Sequence changes in a minibinder against actin-related protein 2/3 complex subunit 3

The target is actin-related protein 2/3 complex subunit 3.

Target sequence: MPAYHSKVDYESFPTACGCSLLPLKTQIRGPAPPDDGDKDDIVAETISFFRANVLFKNFDVQGGADRTLIYLTLYLQSCMVACEKVANKKEAKTVLYQHAIKSFVCPGDPGWGLGGMFPSASNREESDSFKAYFKQARTELSERLLDVIYGEDGTHNKWWMCFVKRKFMGKELRN

Starting binder: MSEAFEKMMEGFTPEERELAEEFLKDMETINKILRNRGMKTLTPDEFYEKYKDEFEEFRKEINQ

Predicted starting complex, target first:
Amino acid sequence: MPAYHSKVDYESFPTACGCSLLPLKTQIRGPAPPDDGDKDDIVAETISFFRANVLFKNFDVQGGADRTLIYLTLYLQSCMVACEKVANKKEAKTVLYQHAIKSFVCPGDPGWGLGGMFPSASNREESDSFKAYFKQARTELSERLLDVIYGEDGTHNKWWMCFVKRKFMGKELRN
Amino acid sequence: MSEAFEKMMEGFTPEERELAEEFLKDMETINKILRNRGMKTLTPDEFYEKYKDEFEEFRKEINQ
Repeated sequence: MPAYHSKVDYESFPTACGCSLLPLKTQIRGPAPPDDGDKDDIVAETISFFRANVLFKNFDVQGGADRTLIYLTLYLQSCMVACEKVANKKEAKTVLYQHAIKSFVCPGDPGWGLGGMFPSASNREESDSFKAYFKQARTELSERLLDVIYGEDGTHNKWWMCFVKRKFMGKELRN
Repeated sequence: MSEAFEKMMEGFTPEERELAEEFLKDMETINKILRNRGMKTLTPDEFYEKYKDEFEEFRKEINQ
């Protein structure tokens, strides 16, 4: 059973590598449609359910929105690892931005570490769509994470960083 | 809240109580998932026993 997270009708959005290319509430340039609605976007839902999903350990993919959530949850996990030894928020802002925009693989590329959970890209257009969407989504998630994993005093939020060594579904995202 | 976990919380520092509150928020999120699947939800005692190793590791880390 996937985590309860989204009421967006993911069937009306295109997919890449089995991931729904969902709208985002973002100022980051990219291919995602703008999300002007009142409901949480997929990035907000990723953050809201992260700790529970890591603890729960049981996830059943029922569609493309669940794959997008899984990818972003694993990305969030990798962000926390990247910030584990970055004690101040100002430095973490640069670290997380660089983490979001660095080159990454898509399903089917050499180095893809999640196996067959995600369908491989069938052509370059699909691979490019995956990379463009997730570069945008990763960048937005990284910006929102600063105030989640760091407190008002600019140091780590202990209630979040205590999850840094936990692996969602026993997996980790490789570049 | 059940009596066993609540009594344990009486011995917590303020920081440990905040951790416990966050842990119980995570229980509530998991219980939403369980309810949506038609499964039995967890009490605080059941949740603590299921995730005791995680909770105690978290306590250890916040005290370092």

All structures and binding outcomes here are computational predictions, and none has been measured.

The first mutant combines E22F and R37I in the binder and is predicted to be severely damaging. In the parent sequence, E22 on helix 2 forms a salt bridge with target R51 and lies against target W159, while R37 touches target M1. Phenylalanine cannot replace that charge pairing, a plausible cause, although the mutant has no reliable bound model in which to check.

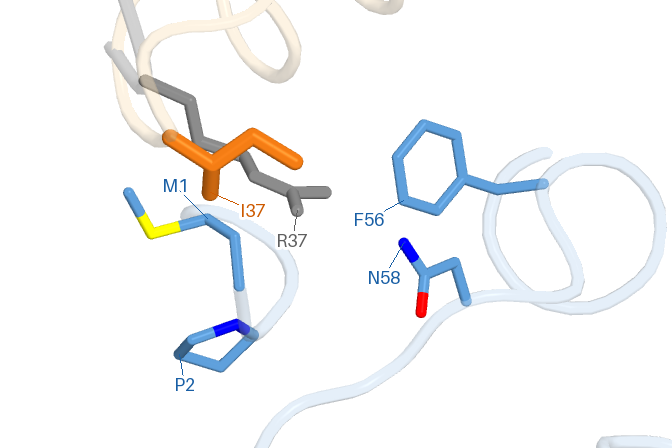
R37I, overlaid on the parent pose near target M1, P2 and F56, with the old side chain gray, the new one orange and target residues blue. Throughout, dashed lines are the polar contacts of just the one model drawn; the text goes by what most predictions agree on, which may be fewer bonds.

L19R with E22P underperforms badly in silico, leaving no credible complex. Both original residues rest against target W159. Arginine puts a positive charge near target R51 and K158, while proline removes the salt bridge and tends to break helices, so either could be responsible.

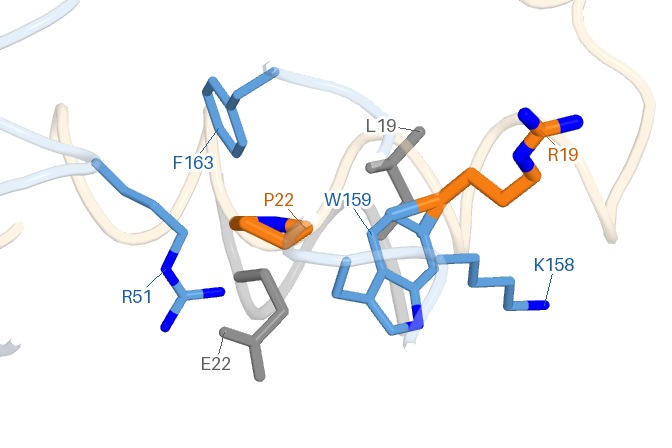
L19R and E22P beside target R51, K158, W159 and F163.

E15S, E22D and I30V together are predicted to be highly damaging, and the binder's placement becomes uncertain. In the parent, E15 pairs with target K158 and touches W159, and I30 contacts target A52 and F56. Each replacement is shorter, so even the aspartate, which keeps its charge, may fall short of its partner.

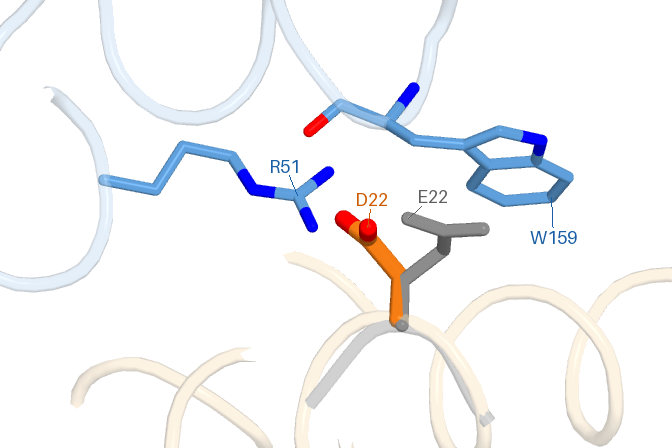
E22D, overlaid on the parent pose, with target R51 and W159.

Pairing D26G with R37K also underperforms by a wide margin in silico, with no dependable pose. Binder D26 normally pairs with target R51 and touches L55. Glycine gives up those side-chain contacts and makes helix 2 more flexible, which seems more disruptive than swapping one positive residue for another beside target M1.

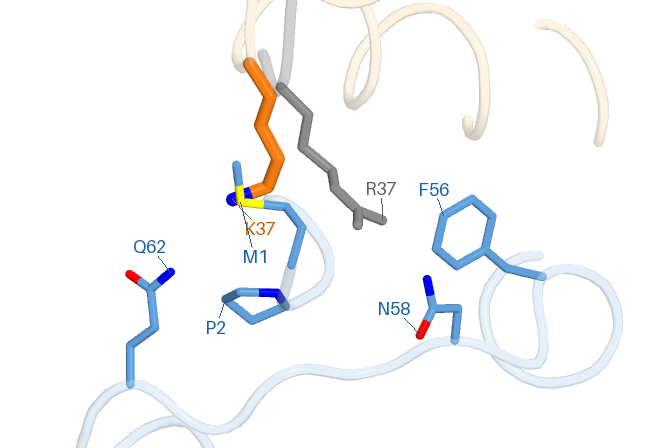
R37K, overlaid on the parent pose near target M1, P2 and F56.

The mutant carrying N36F, M39K and Y51F outperforms the starting design in silico and becomes the parent sequence. On binder helix 3, F51 keeps the tyrosine's contact with target L55, and shedding the hydroxyl may suit that nonpolar neighbor. Binder F36 only grazes target K7, where asparagine had no stable contact, and loop position 39 stays off the interface. Elsewhere, binder E61 gains a salt bridge to target K165 and contact with C162, while binder E54 loses its pairing with target K57. No single change can be credited.

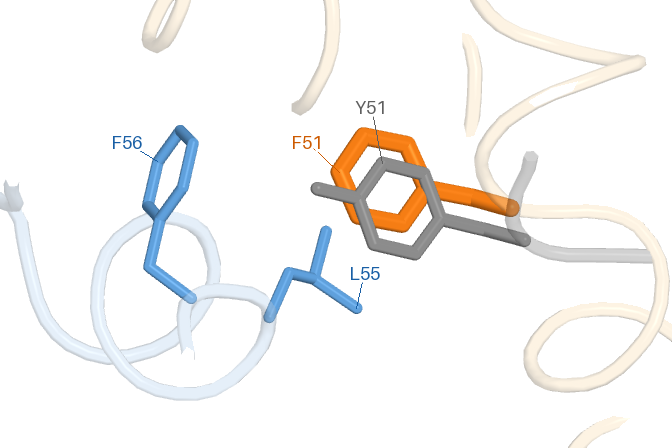
Y51F next to target L55 and F56.

On this new parent, E22Q, F36D and E61W are predicted to be very damaging, and no trustworthy pose emerges. Glutamine and tryptophan remove the negative charges that paired with target R51 and K165, which probably matters more than the faint contact binder F36 had with target K7.

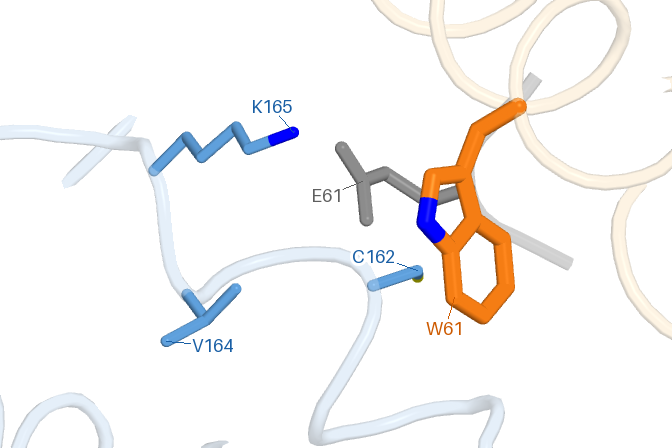
E61W, overlaid on the parent pose, with target C162, V164 and K165.

L19H plus F58Y heavily underperforms in silico and cannot be placed with confidence. Binder L19 lies against target W159, and F58 on helix 3 sits among target L55, C162, F163 and R166. Both changes bring polar groups into largely hydrophobic contacts, where they may lack hydrogen-bond partners.

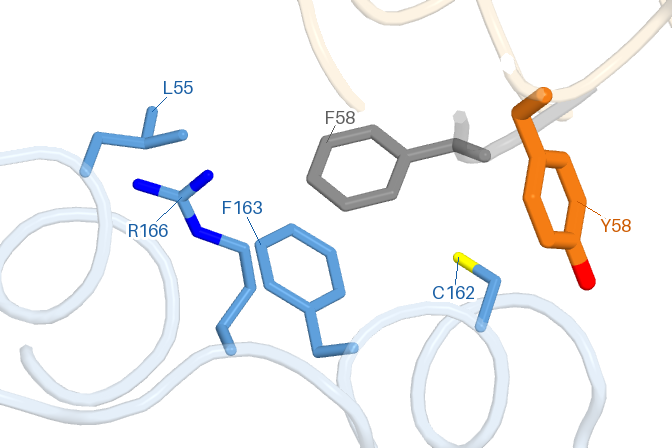
F58Y, overlaid on the parent pose, among target L55, C162, F163 and R166.

The combination of D26V, T41E and F51Y is predicted to be damaging. Valine touches target R51 and A52 but cannot form the aspartate's salt bridge. The restored tyrosine still contacts target L55, and loop position 41 makes no lasting contact either way. Binder F58 loses target L55, and binder E61 packs less against target C162 and K165, so a looser helix 3 may contribute.

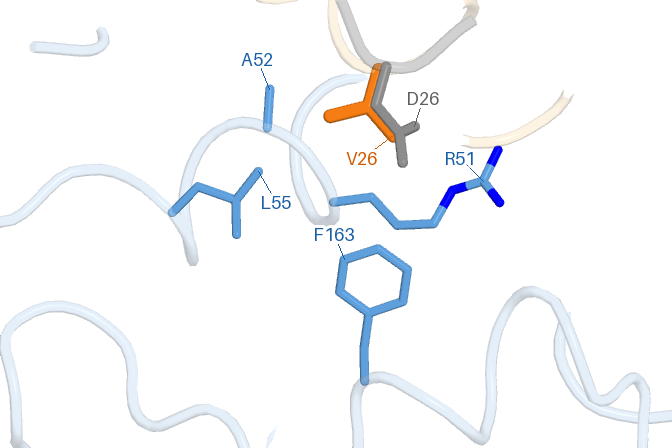
D26V with target R51, A52, L55 and F163.

E22D, L34F and R37D make a mutant that underperforms sharply in silico, without a convincing bound model. In the current parent, binder L34 touches target M1, while R37 lies against target P2 and hydrogen-bonds to H5. Added bulk and a reversed charge could disturb these contacts, and the shorter acid at 22 is again a suspect.

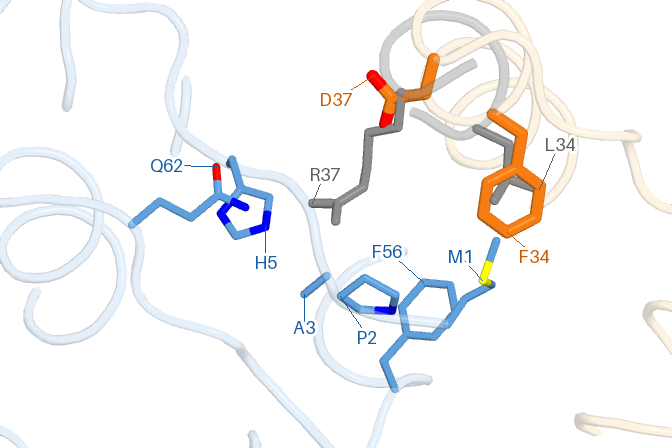
R37D and L34F, overlaid on the parent pose near target M1, P2, H5 and F56.

T29I, E57Y and Q64D are together predicted to be strongly damaging. Isoleucine keeps the threonine's contacts with target F49 and A52, and the binder's terminal residue remains unengaged. Y57 rests against target R166 where the glutamate made a salt bridge, and binder E61 loses its pairing with target K165. Weaker charge matching along helix 3 is a reasonable explanation.

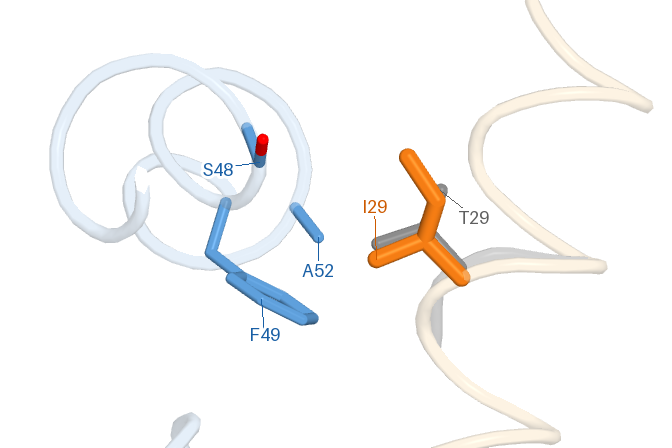
T29I beside target S48, F49 and A52.

With F58M, E61D and Q64K, the binder underperforms its parent in silico. Methionine retains target C162, F163 and R166 but loses L55. The shorter D61 no longer pairs with target K165 and only brushes C162, while position 64 stays free. Binder E54 regains its salt bridge to target K57, apparently too little to compensate.

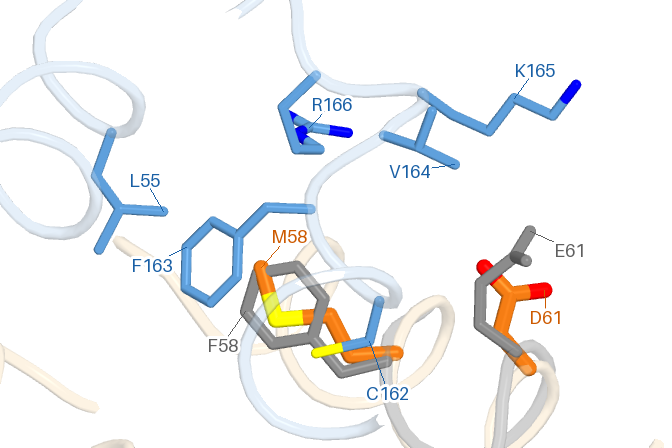
F58M and E61D with target L55, C162, F163, K165 and R166.

E22N alongside I62M is predicted to do major damage, and the pose is again unresolved. Asparagine cannot form a salt bridge with target R51, and methionine replaces a branched side chain seated against target K158 and W159. Every replacement of binder E22 so far has gone this way, though always with other changes.

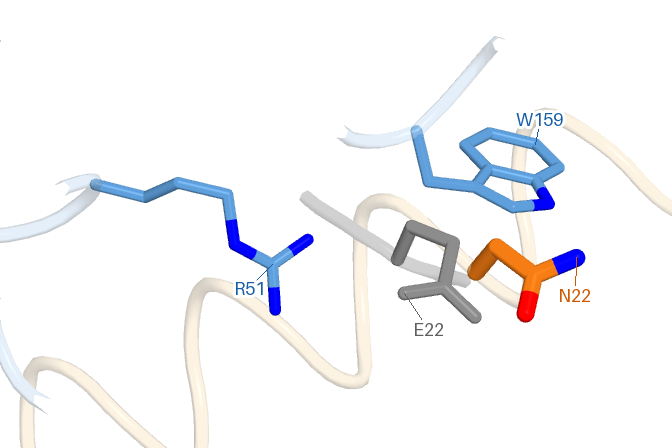
E22N near target R51 and W159.

K32Y with R35K is predicted to be advantageous, and both changes pass into the parent sequence. Neither helix 2 position had a stable contact before. Binder Y32 now lays its ring against target P2 and F49, while K35 remains uninvolved. Binder F23 and D26 also pick up target L55, and binder L34 picks up target F56. The added nonpolar packing may outweigh the losses, which include binder R37's hydrogen bond to target H5 and binder E57's salt bridge to target R166.

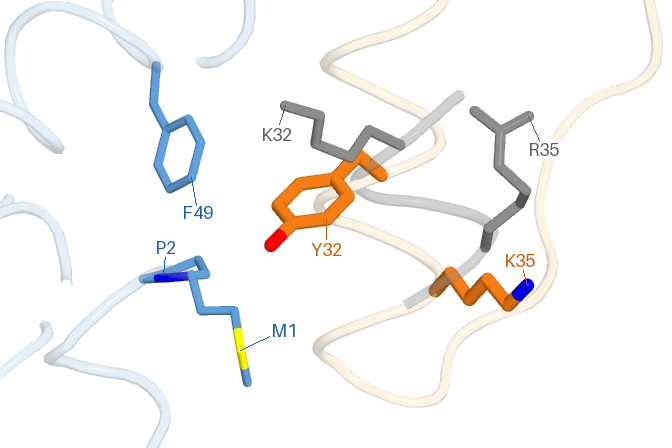
K32Y and R35K with target M1, P2 and F49.

M27L and T43S, in helix 2 and the following loop, underperform drastically in silico. Neither position holds a contact with the target before or after. Helix 3 gains contacts with target R166 and C162, while helix 2 loses some with target L55, F56 and D66. These shifts do not readily explain so large a drop, and an effect on the binder's own fold is only a guess.

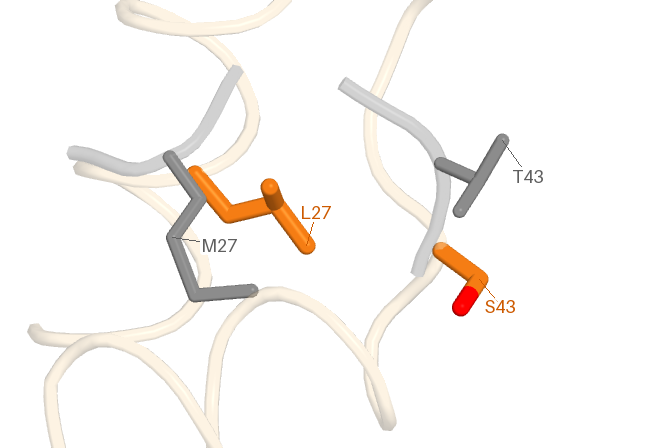
M27L and T43S, with no target residue close enough to be drawn.

The mutant with R17K, D26I and Y48F is predicted to be damaging. Isoleucine trades the salt bridge to target R51 for packing against R51, A52, L55 and F163, while binder positions 17 and 48 remain off the interface. Binder Y32 gains a hydrogen bond to target K7 and binder E57 pairs with target R166 again, but binder L34 and K50 lose target F56, and binder R37 loses target D66. The cause cannot be pinned on one change.

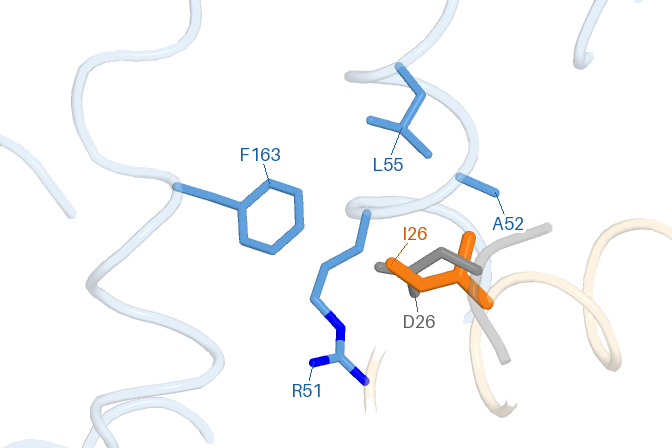
D26I among target R51, A52, L55 and F163.

Combined with F12M and T43S, D26I underperforms in silico as well. Binder I26 contacts target R51, A52 and F163, giving up the salt bridge and L55, while binder E57 again pairs with target R166. The two loop changes make no steady target contact, so it is unclear whether they or the isoleucine are responsible.

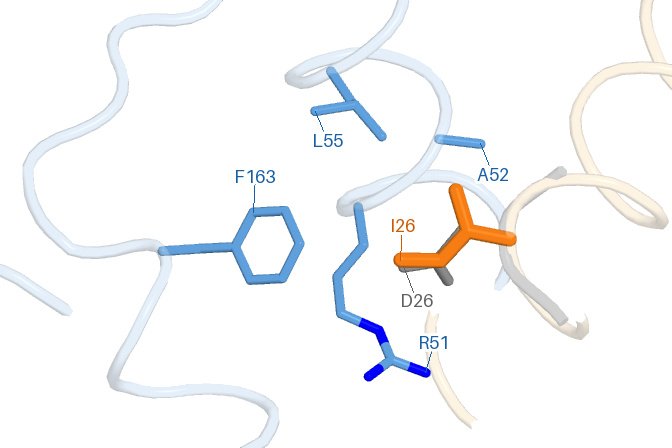
D26I beside target R51, A52, L55 and F163.

D26I with Y32K and F47L outperforms the parent in silico, and all three changes are kept. Isoleucine again replaces the salt bridge with packing against target R51, A52 and F163. Restoring lysine at 32 gives up target P2 and F49, but binder F36 now packs on F49, perhaps taking over the tyrosine's role. Position 47 on helix 3 has no stable target contact either way. Since I26 made much the same contacts in two poorer mutants, its value seems to depend on the accompanying changes.

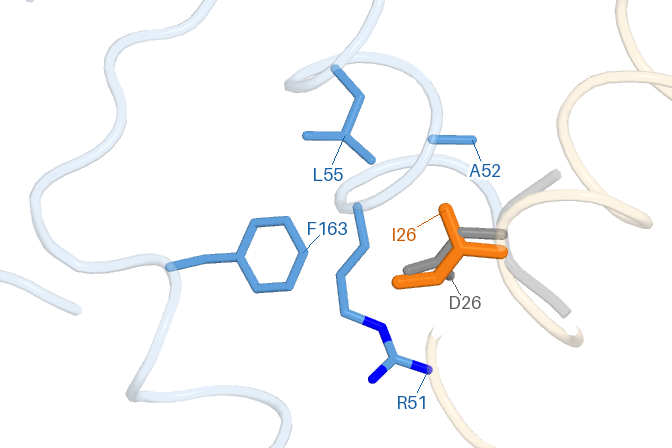
D26I with target R51, A52, L55 and F163.

This mutant is the best overall, with a confidently modelled interface, and it far outperforms the starting design in silico. It differs from the start by D26I, R35K, N36F, M39K, F47L and Y51F.

Final binder: MSEAFEKMMEGFTPEERELAEEFLKIMETINKILKFRGKKTLTPDELYEKFKDEFEEFRKEINQ

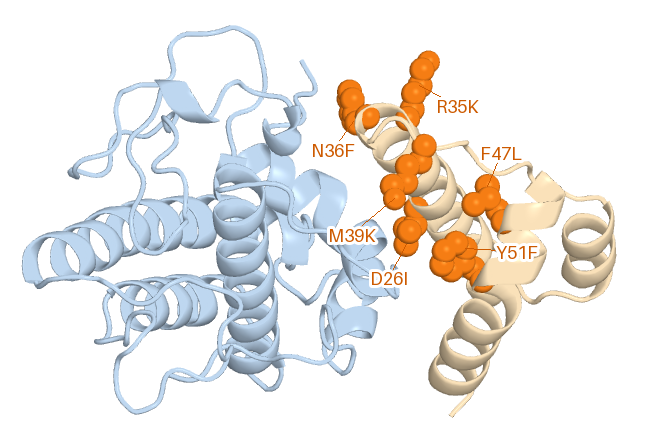
The final complex, with the target pale blue, the binder pale orange and side chains that differ from the start as orange spheres.

For this target, the predictions favor a hydrophobic face on binder helices 2 and 3, bordered by long acidic side chains. On helix 2, L19 meets target W159, I26 and I30 cover target A52 and its neighbors, and T29, I33 and F36 gather around target F49, with R37 hydrogen-bonding to target Y4. Phenylalanines at binder positions 23, 51 and 58 share target L55, and F58 also reaches C162 and F163. Position 26 can be aspartate or, in the right background, isoleucine.

The predictions also favor glutamates facing the target's positive residues: binder E22 with R51, E15 with K158, E54 with K57, and E61 with K165 or, in the final model, R166. They argue against replacing E22, shortening the other acids, adding polar groups at 19 or 58, and putting proline or glycine in helix 2. Even conservative changes away from the interface can be costly in the models. Since every mutant carries several changes, these preferences are inferences from combinations.